Editing an antibody Fv against KdpE

The target is KdpE, the response regulator of the KDP operon two-component system from Bacillota, and the sequence may cover just one domain.

Target sequence: MKFNDLVIDLSQRSVILGGERVKLTPTEYDLLKILATNADKVITQRQLLQQVWGGHHSESESHYLRVYNSHLRKKLEEDPTRPKLIVTESGIGYRFVTPE

Starting heavy chain (HC) and light chain (LC), each numbered sequentially: VH: EVQLVESGGGLVKPGGSLRLSCAASGYTSDRDDVHWVRQAPGKGLEWIGYILLLTLNTHYNEKFKTRFTISVDKAKNSAYLQMNSLRAEDTAVYYCTRVNMDEIRFAYWGQGTLVTVSS VL: DIQMTQSPSSLSASVGDRVTITCRASEDVEGVLAWYQQKPGKVPKLLIYDADDLQTGVPSRFSGTGSGTDYTLTISSLQPEDVATYFCQQLLYLPLTFGQGTKLEIK

A model of the two together, with the target as the first chain:
């Protein structure tokens, strides 16, 4: 998968940004993969938890989603405080935005 | 800026109950979590659990799950910690913290309220 | 539960010294780690989040590093007002857990 200078290699489970490898934890990679595979669609918190961990999840797993999304933004966004790639849809979930 | 004030601490006998309050004022968000953390005198910090204000879902450290309950009254902008079957080892200063769901960090703490469990 | 072990338990240093405090997690906490300062009689104050991010309003002499199970808080030039106990905290796994603390004093 390729989005401008972001390359997600599904076979090697690797991420390259601007020609340099970005180190992700296994869970951060899985979350990014789900978001990028569903690019430009809003994915709810429940759907993300179900796809990453399966089943019904408590408030604590929702808390973890926020930590991982903050980590992804820190690693992938030009400005993590003003994200353009991984966007929060308030009260709903997250959306990976294809770059122009 | 949010300001947090804990209250309801005091002296209680073993086996007793106590309800702590955490009143918030200033800037707050309905997308915040309220956590309870305690510190025994001269000791470290111990996380008790939290409540998510958006959904009212809770999660507890298993150590406390059967004896402690976290609740909230949104109209009063307050959270509560109900403590039952108190023991001497529950003697501590109890803090509430308020954590924004989008900025998961313990940046805002109350001043704490002392609970002493003694015969 | 993830156990957080700090080293040293206490230390004394002179004004101007570089001070290093370490925090070891019993499992990989993936950089989801915070550092706190607690001055005597005061509430904890957040210094560092996500291992290396400086909290707003915290002096730049404080910095954090680390990955995996090993994390470090550094004070580049110790000041008199830095007398406190320092705690690390992991936020990746529930229950959230803190290190036992490191007491820092001035000689």
């Amino acid at each position: 998968m390729k989005f401008n200078d972001l390359v997600i290699d599904l076979s090697q489970r690797s991420v390259i940004l601007g020609g340099e490898r970005v180190k992700l934890t296994p869970t951060e990679y899985d979350l990014l993969k789900i978001l990028a595979t569903n690019a430009d669609k809003v994915i709810t918190q429940r759907q993300l938890l179900q796809q990453v961990w399966g089943g019904h999840h408590s408030e604590s797993e929702s808390h973890y989603l926020r930590v991982y999304n903050s980590h992804l933004r820190k690693k992938l966004e030009e400005d993590p405080t003003r994200p353009k790639l991984i966007v929060t849809e308030s009260g709903i979930g997250y959306r990976f935005v294809t770059p122009e | 800026e949010v300001q947090l004030v804990e209250s309801g601490g005091g002296l209680v006998k073993p086996g007793g109950s106590l309800r702590l309050s955490c009143a918030a004022s200033g800037y707050t968000s309905d997308r915040d979590d309220v956590h309870w953390v305690r510190q025994a005198p001269g000791k470290g910090l111990e996380w008790i659990g939290y409540i998510l204000l958006l959904t009212l879902n809770t999660h507890y450290n298993e150590k406390f799950k059967t004896r402690f309950t976290i609740s909230v009254d949104k109209a009063k902008n307050s959270a509560y910690l109900q403590m039952n079957s108190l023991r001497a080892e529950d003697t501590a200063v109890y803090y509430c913290t308020r954590v924004n769901m989008d900025e998961i960090r313990f940046a805002y703490w109350g001043q704490g309220t002392l609970v002493t469990v003694s015969s | 539960d993830i156990q957080m072990t700090q080293s040293p338990s206490s230390l004394s240093a002179s004004v101007g010294d570089r001070v290093t405090i370490t925090c070891r997690a019993s499992e990989d906490v993936e950089g989801v780690l915070a550092w706190y300062q607690q001055k005597p009689g005061k509430v904890p104050k957040l210094l560092i989040y996500d291992a290396d991010d400086l909290q707003t309003g915290v002096p730049s002499r404080f910095s954090g590093t680390g990955s995996g199970t090993d994390y470090t808080l550094t004070i580049s030039s110790l000041q008199p007002e830095d007398v406190a106990t320092y705690f690390c905290q992991q936020l990746l796994y529930l229950p959230l857990t803190f290190g036992q603390g490191t007491k820092l004093e001035i000689k």

Every structure and outcome here is computed, so each effect on binding is a model's presumably sensible guess and has not been measured.

What happens if LC L92E puts an acid in place of a leucine in CDR-L3? The starting design cannot be placed reliably on the target, so none of its residues has contacts to go by. The edit is predicted to reduce affinity, and the start remains the parent sequence, the one on which further edits are made. The new design's placement is also uncertain, so no contact explains the loss.

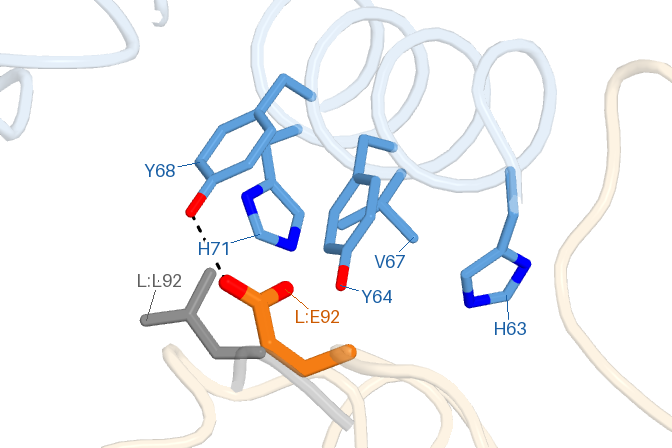
LC L92E is shown with the old side chain in gray, the new one in orange, and target H63, Y64, V67, Y68 and H71 in blue. Dashes in these pictures mark polar contacts in a single prediction; the text counts only contacts that most of the models share.

How does HC L52A/LC L92W fare, shrinking a CDR-H2 leucine while enlarging the one in CDR-L3? This design is predicted to bind worse and is set aside. There is still no dependable picture of the complex, and either edit could be responsible.

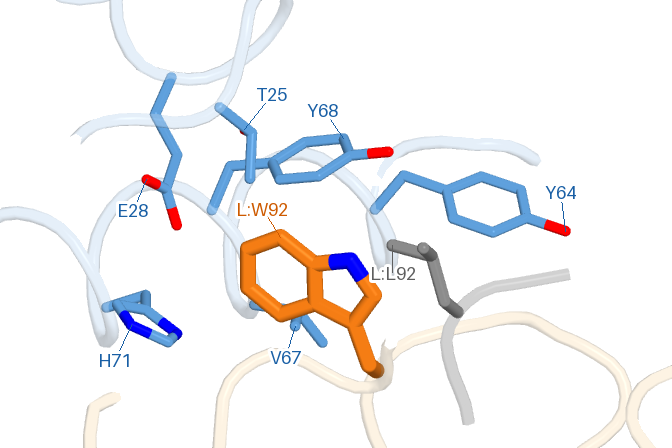
LC L92W is shown with target T25, E28, Y64, V67, Y68 and H71.

Does it matter if HC I51V trims one carbon from an isoleucine in CDR-H2? Predicted affinity stays about level, and the parent sequence is retained. Both side chains are hydrophobic and branch near the backbone, which may make them interchangeable here, although the binding geometry remains unresolved.

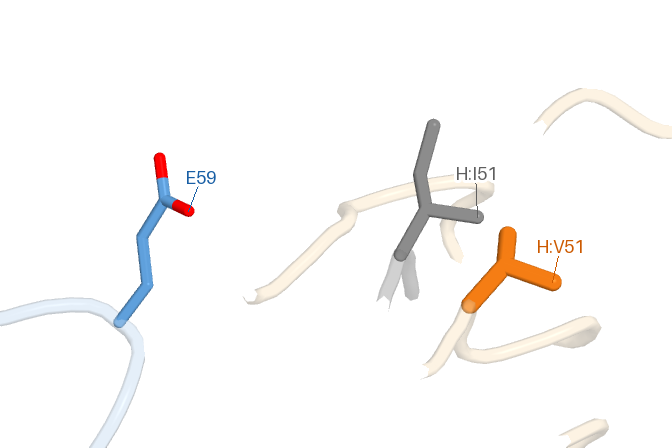
HC I51V is shown with target E59.

What about HC R31Y, which trades a positive charge in CDR-H1 for an aromatic ring? The edit is computed to be roughly neutral and is not kept. Yet the Fv now takes a definite position, with HC Y31 resting against target S90 and G91 and hydrogen bonding to their backbone. Plausible contacts alone do not guarantee higher predicted affinity.

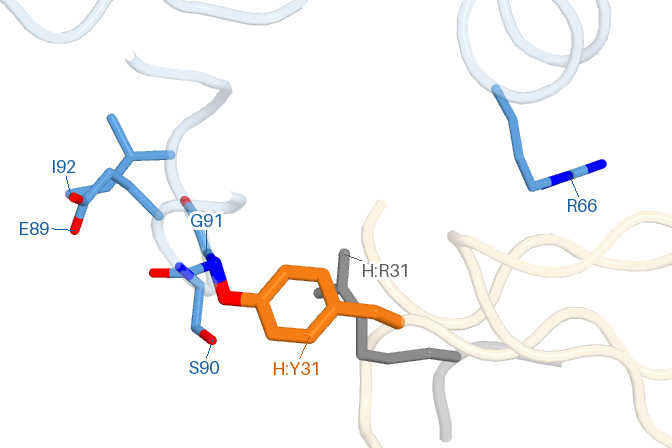
HC R31Y is shown with target R66, E89, S90, G91 and I92.

Suppose LC L91R/L94G replaces two CDR-L3 leucines, neither with an established partner. Which way does the prediction move? Affinity is expected to fall, so both leucines stay. No reliable complex emerges to explain this. An added charge or a more flexible loop could be costly, but the pair does not separate those possibilities.

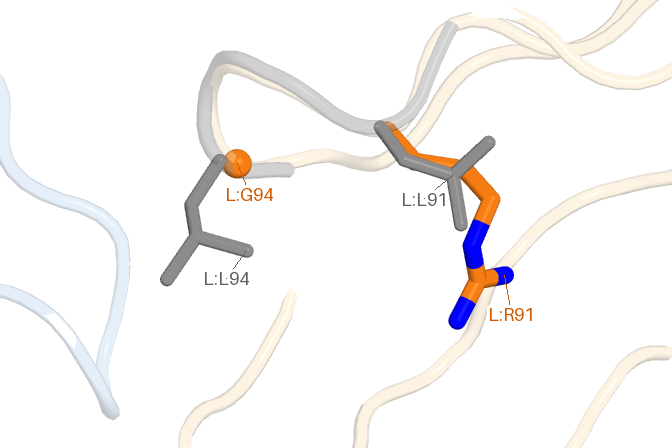
LC L91R/L94G is shown with the old binder laid onto the new pose and no target residue near enough to draw.

What comes of HC R31N/LC L91V, which shortens two side chains that have no defined contacts in the parent sequence? Predicted affinity increases, and both edits are carried forward. The complex is now well enough defined to read: HC N31 hydrogen bonds to target S90, and LC V91 makes a backbone hydrogen bond with target H63. Smaller residues may let the loops settle against the target, though neither edit can take the credit alone.

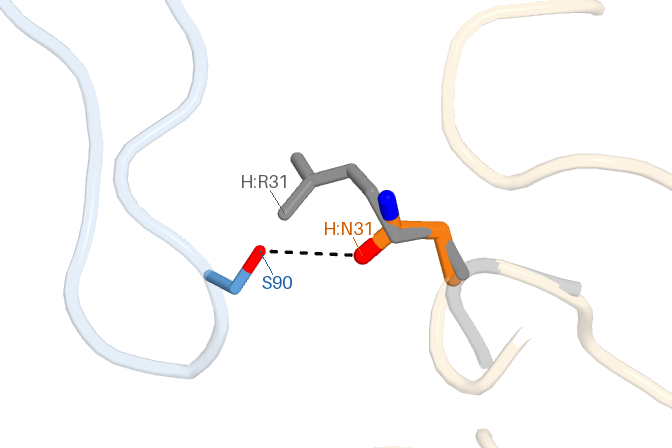
HC R31N is shown with target S90, with the old binder laid onto the new pose.

In this parent sequence, HC L54 lies against target S90 and G91, while LC E30 hydrogen bonds to target Y68. What does HC L54I/LC E30M do? It is computed to be unfavorable and is dropped. HC I54 reaches only G91, and LC M30 touches Y68 without the hydrogen bond. These losses may outweigh new packing elsewhere, of HC N31 against target S90 and HC H59 against target S60.

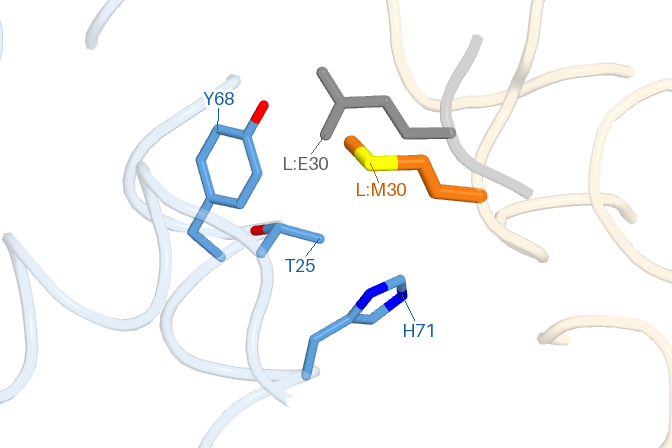
LC E30M is shown with target T25, Y68 and H71.

LC V32 sits against target V67 and H71, and LC L94 against target H63. How does the design respond to LC V32D/L94A? It is predicted to bind far worse and is discarded. The Fv no longer has a dependable position. Aspartate would be costly to bury beside a valine, and alanine has much less packing surface than leucine, so either edit or both could be at fault.

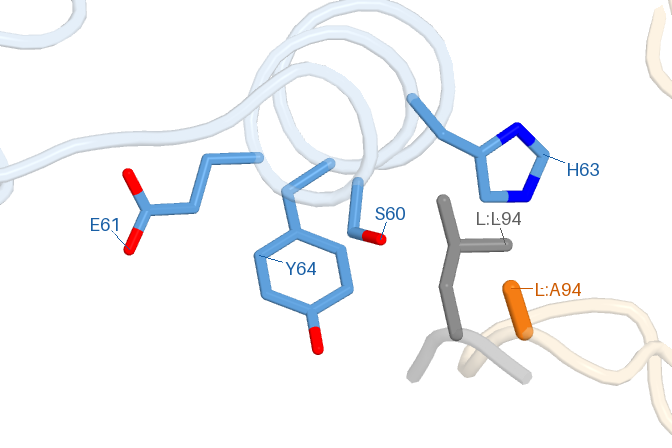
LC L94A is shown with target S60, E61, H63 and Y64.

HC D33 forms a salt bridge with target R66. What follows when HC D33E keeps the charge and adds one methylene? Predicted affinity decreases sharply, so aspartate stays. The modelled complex becomes unreliable as well. The salt bridge probably depends on exact reach, and a longer acid may not fit the same space.

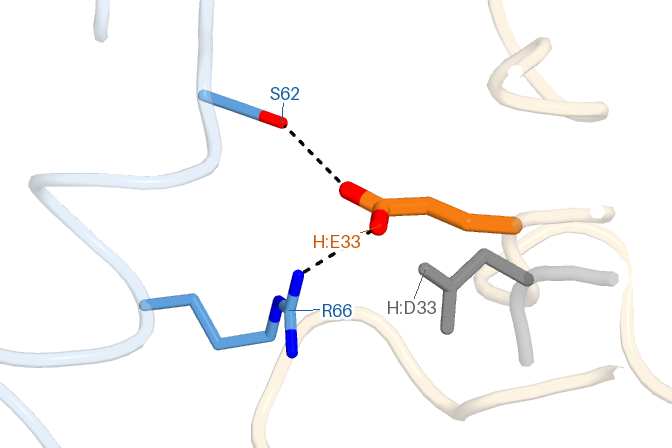
HC D33E is shown with target S62 and R66.

Neither HC L52 nor HC N100 touches the target consistently. What, then, is the effect of HC L52K/N100T? The pair is expected to reduce affinity and is not adopted. The placement turns uncertain, and direct contacts offer no explanation. These residues may help shape CDR-H2 and CDR-H3, or the lysine may sit poorly near the positive charge of target R66.

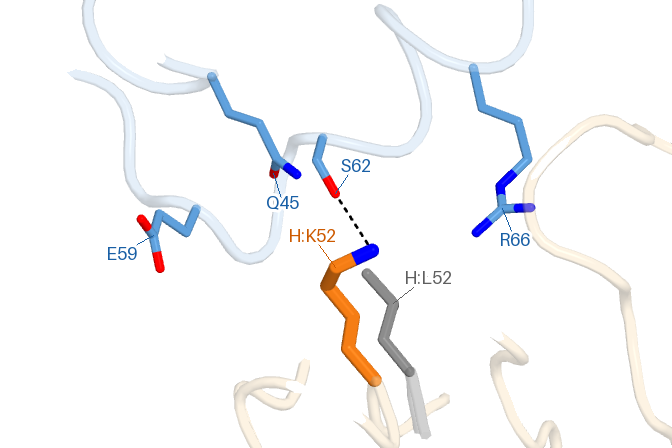
HC L52K is shown with target Q45, E59, S62 and R66.

LC L92 now has identifiable neighbours, nestling against target V67 and Y68. How does the ring introduced by LC L92Y suit that patch? The design is inferior by the score, and leucine is kept. With tyrosine the Fv cannot be placed with confidence. The site may have room for a medium hydrophobic side chain and little more, which would also fit the earlier results with glutamate and with the pair containing tryptophan.

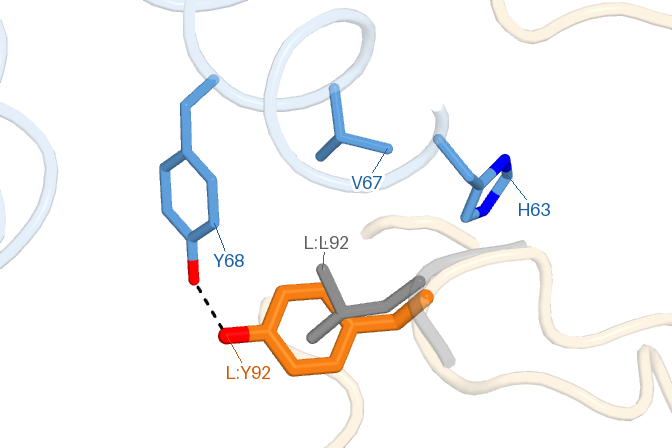
LC L92Y is shown with target H63, V67 and Y68.

Next door, LC Y93 leans on target Y64. What happens with the smaller ring of LC Y93H? This design is predicted to bind better and becomes the parent sequence. LC H93 only grazes Y64, but LC L94 gains a backbone hydrogen bond with that residue, and HC Y50 now presses against target H63. Less bulk at one position may allow its surroundings to fit more closely.

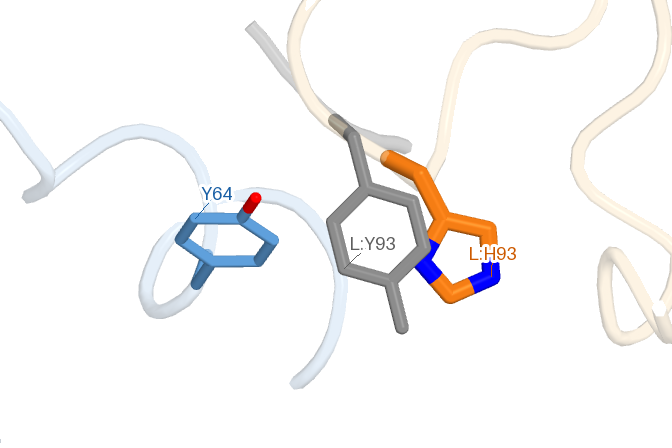
LC Y93H is shown with target Y64.

HC T55, in CDR-H2, has no lasting contact with the target. Does swapping its hydroxyl for a methyl, HC T55V, make a difference? Predicted affinity decreases, and threonine stays. Valine finds no steady partner either, while packing is lost between HC Y50 and target H63, HC I104 and target R66, and LC L92 and target Y68. The hydroxyl may support a loop shape on which those contacts depend.

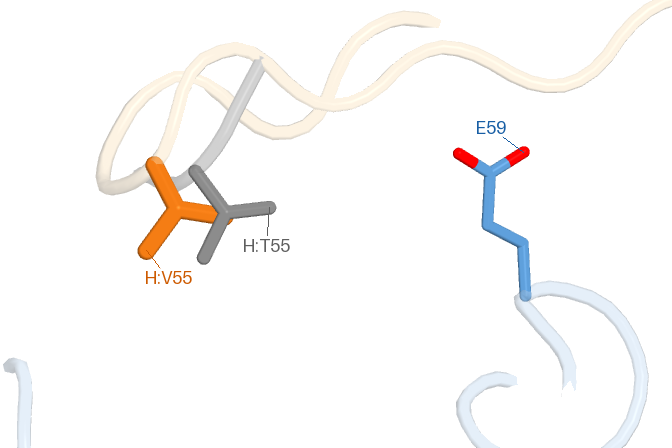
HC T55V is shown with target E59.

HC I104 rests on target R66 and V67, and LC D53 forms a salt bridge with target K74. What if HC I104E/LC D53M adds an acid at the first site and removes one at the second? The combination is computed to be strongly unfavorable and is rejected. No trustworthy arrangement remains. Methionine cannot form the salt bridge, and glutamate probably suits the packing site poorly despite the nearby arginine, but their shares of the loss are unknown.

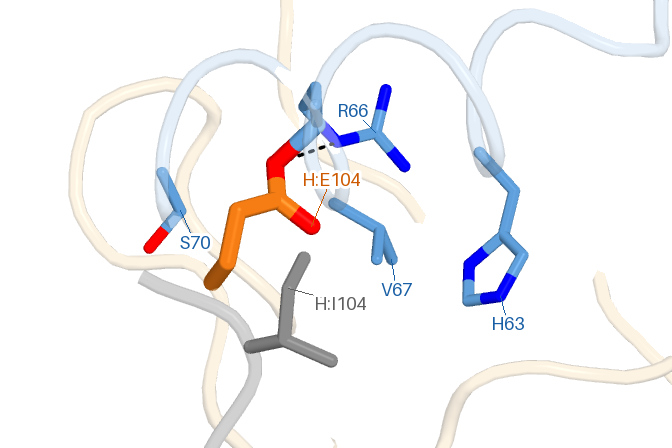
HC I104E is shown with target H63, R66, V67 and S70.

Can a neutral hydroxyl serve as the partner of target K74, with LC D53S as the only edit? The design is predicted to bind worse, so aspartate is retained. Serine hydrogen bonds to K74, but the charge pairing is gone, as are the packing of HC Y50 on target H63 and the backbone bond between LC L94 and target Y64. This suggests that the negative charge itself is useful here.

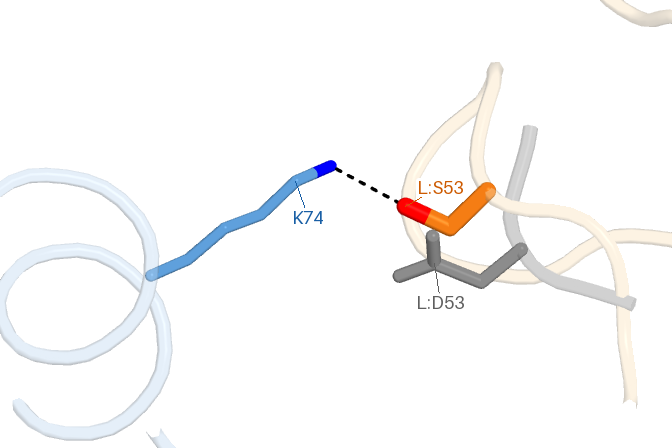
LC D53S is shown with target K74.

In the current parent sequence, HC L54 touches only target G91. How does HC L54Y compare? It is expected to enhance affinity, and the edit is carried forward. Tyrosine lies against both S90 and G91 of the target. Such small residues leave the loop's backbone accessible, and a flat ring plausibly covers it better than a branched leucine or isoleucine.

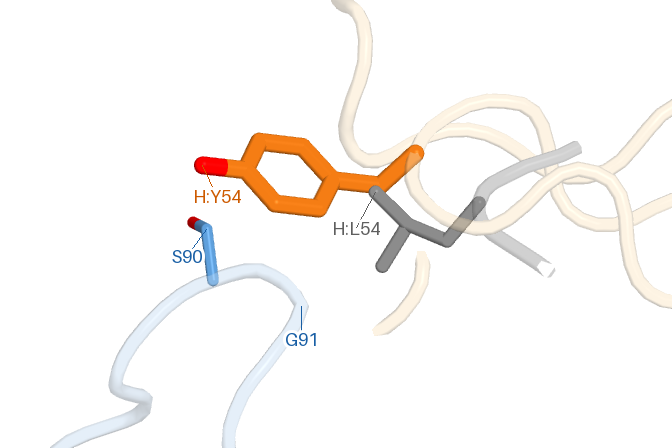
HC L54Y is shown with target S90 and G91.

LC L92 contacts target V67 and Y68 and also makes a backbone hydrogen bond with target H63. What does LC L92F, a ring without a hydroxyl, bring? Predicted affinity decreases, leaving the parent sequence unchanged. Phenylalanine keeps the packing but loses the backbone bond. LC H93 gains packing and a hydrogen bond with target Y64, while HC Y50 loses its contacts with target S60 and H63, and HC N57 parts from S60. The ring probably shifts the Fv, again suggesting limited room.

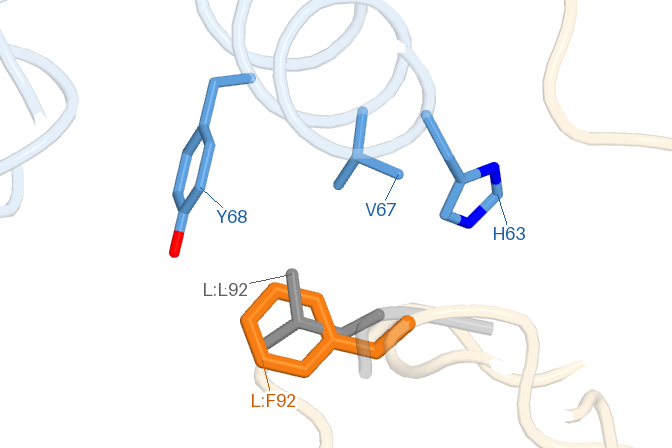
LC L92F is shown with target H63, V67 and Y68.

In CDR-H3, HC M101 touches target T88 and makes a backbone hydrogen bond with target R66, while HC I104 lies against target R66 and V67. Where does HC M101N/I104F lead? The design is inferior by the score, and neither edit is kept. HC N101 hydrogen bonds to T88 and touches R66 without the backbone bond, and HC F104 extends its packing to target H63. LC V32 gains contact with target H71, but HC H59 and LC L94 leave target E61, and LC L92 leaves target V67. The local gains seem to cost fit elsewhere, though neither edit can be singled out.

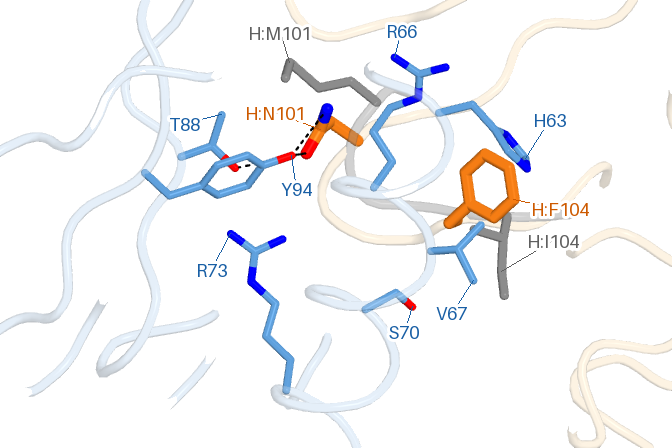
HC M101N/I104F is shown with target H63, R66, V67, S70, R73, T88 and Y94.

The best design overall carries HC R31N/L54Y and LC L91V/Y93H. It is predicted to bind far better than the start, with moderate confidence in the modelled interface.

Final sequence: VH: EVQLVESGGGLVKPGGSLRLSCAASGYTSDNDDVHWVRQAPGKGLEWIGYILLYTLNTHYNEKFKTRFTISVDKAKNSAYLQMNSLRAEDTAVYYCTRVNMDEIRFAYWGQGTLVTVSS VL: DIQMTQSPSSLSASVGDRVTITCRASEDVEGVLAWYQQKPGKVPKLLIYDADDLQTGVPSRFSGTGSGTDYTLTISSLQPEDVATYFCQQVLHLPLTFGQGTKLEIK

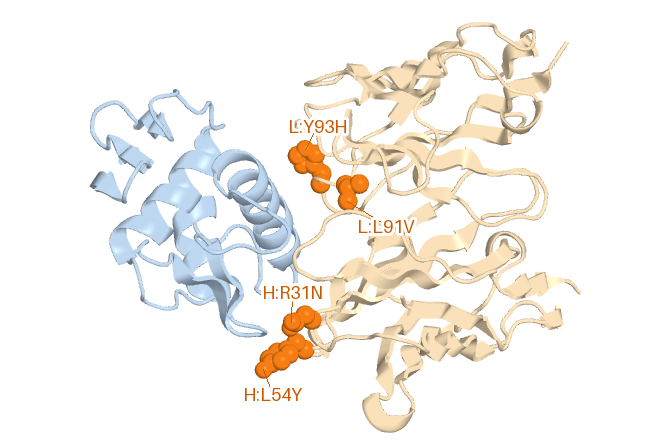
The whole final complex is shown with the target in pale blue, the binder in pale orange, and side chains that differ from the start as orange spheres.

So what does this target want from a binder? The predictions favor acids facing its basic residues: HC D33 at target R66, HC D102 at target R73, and LC D50 and D53 at target K74. They favor medium hydrophobic side chains around target V67, supplied by HC I104, LC V32 and LC L92. At the target's S90 and G91 loop, they favor a ring at HC 54, accompanied by the small, polar HC N31.

Along target H63 and Y64, the preferred CDR-L3 has compact residues at LC 91 and 93 and makes backbone hydrogen bonds through LC V91, L92 and L94. HC Y50 at target S60 and H63, HC M101 at target R66 and T88, and LC E30 at target Y68 extend the modelled interface, although many of these positions were never edited alone.

The predictions argue against lengthening HC D33, neutralizing LC D53, putting a ring or an acid at LC 92 and, less certainly, placing acids at LC 32 or HC 104. They also favor keeping HC T55, which appears to matter even without a steady contact of its own.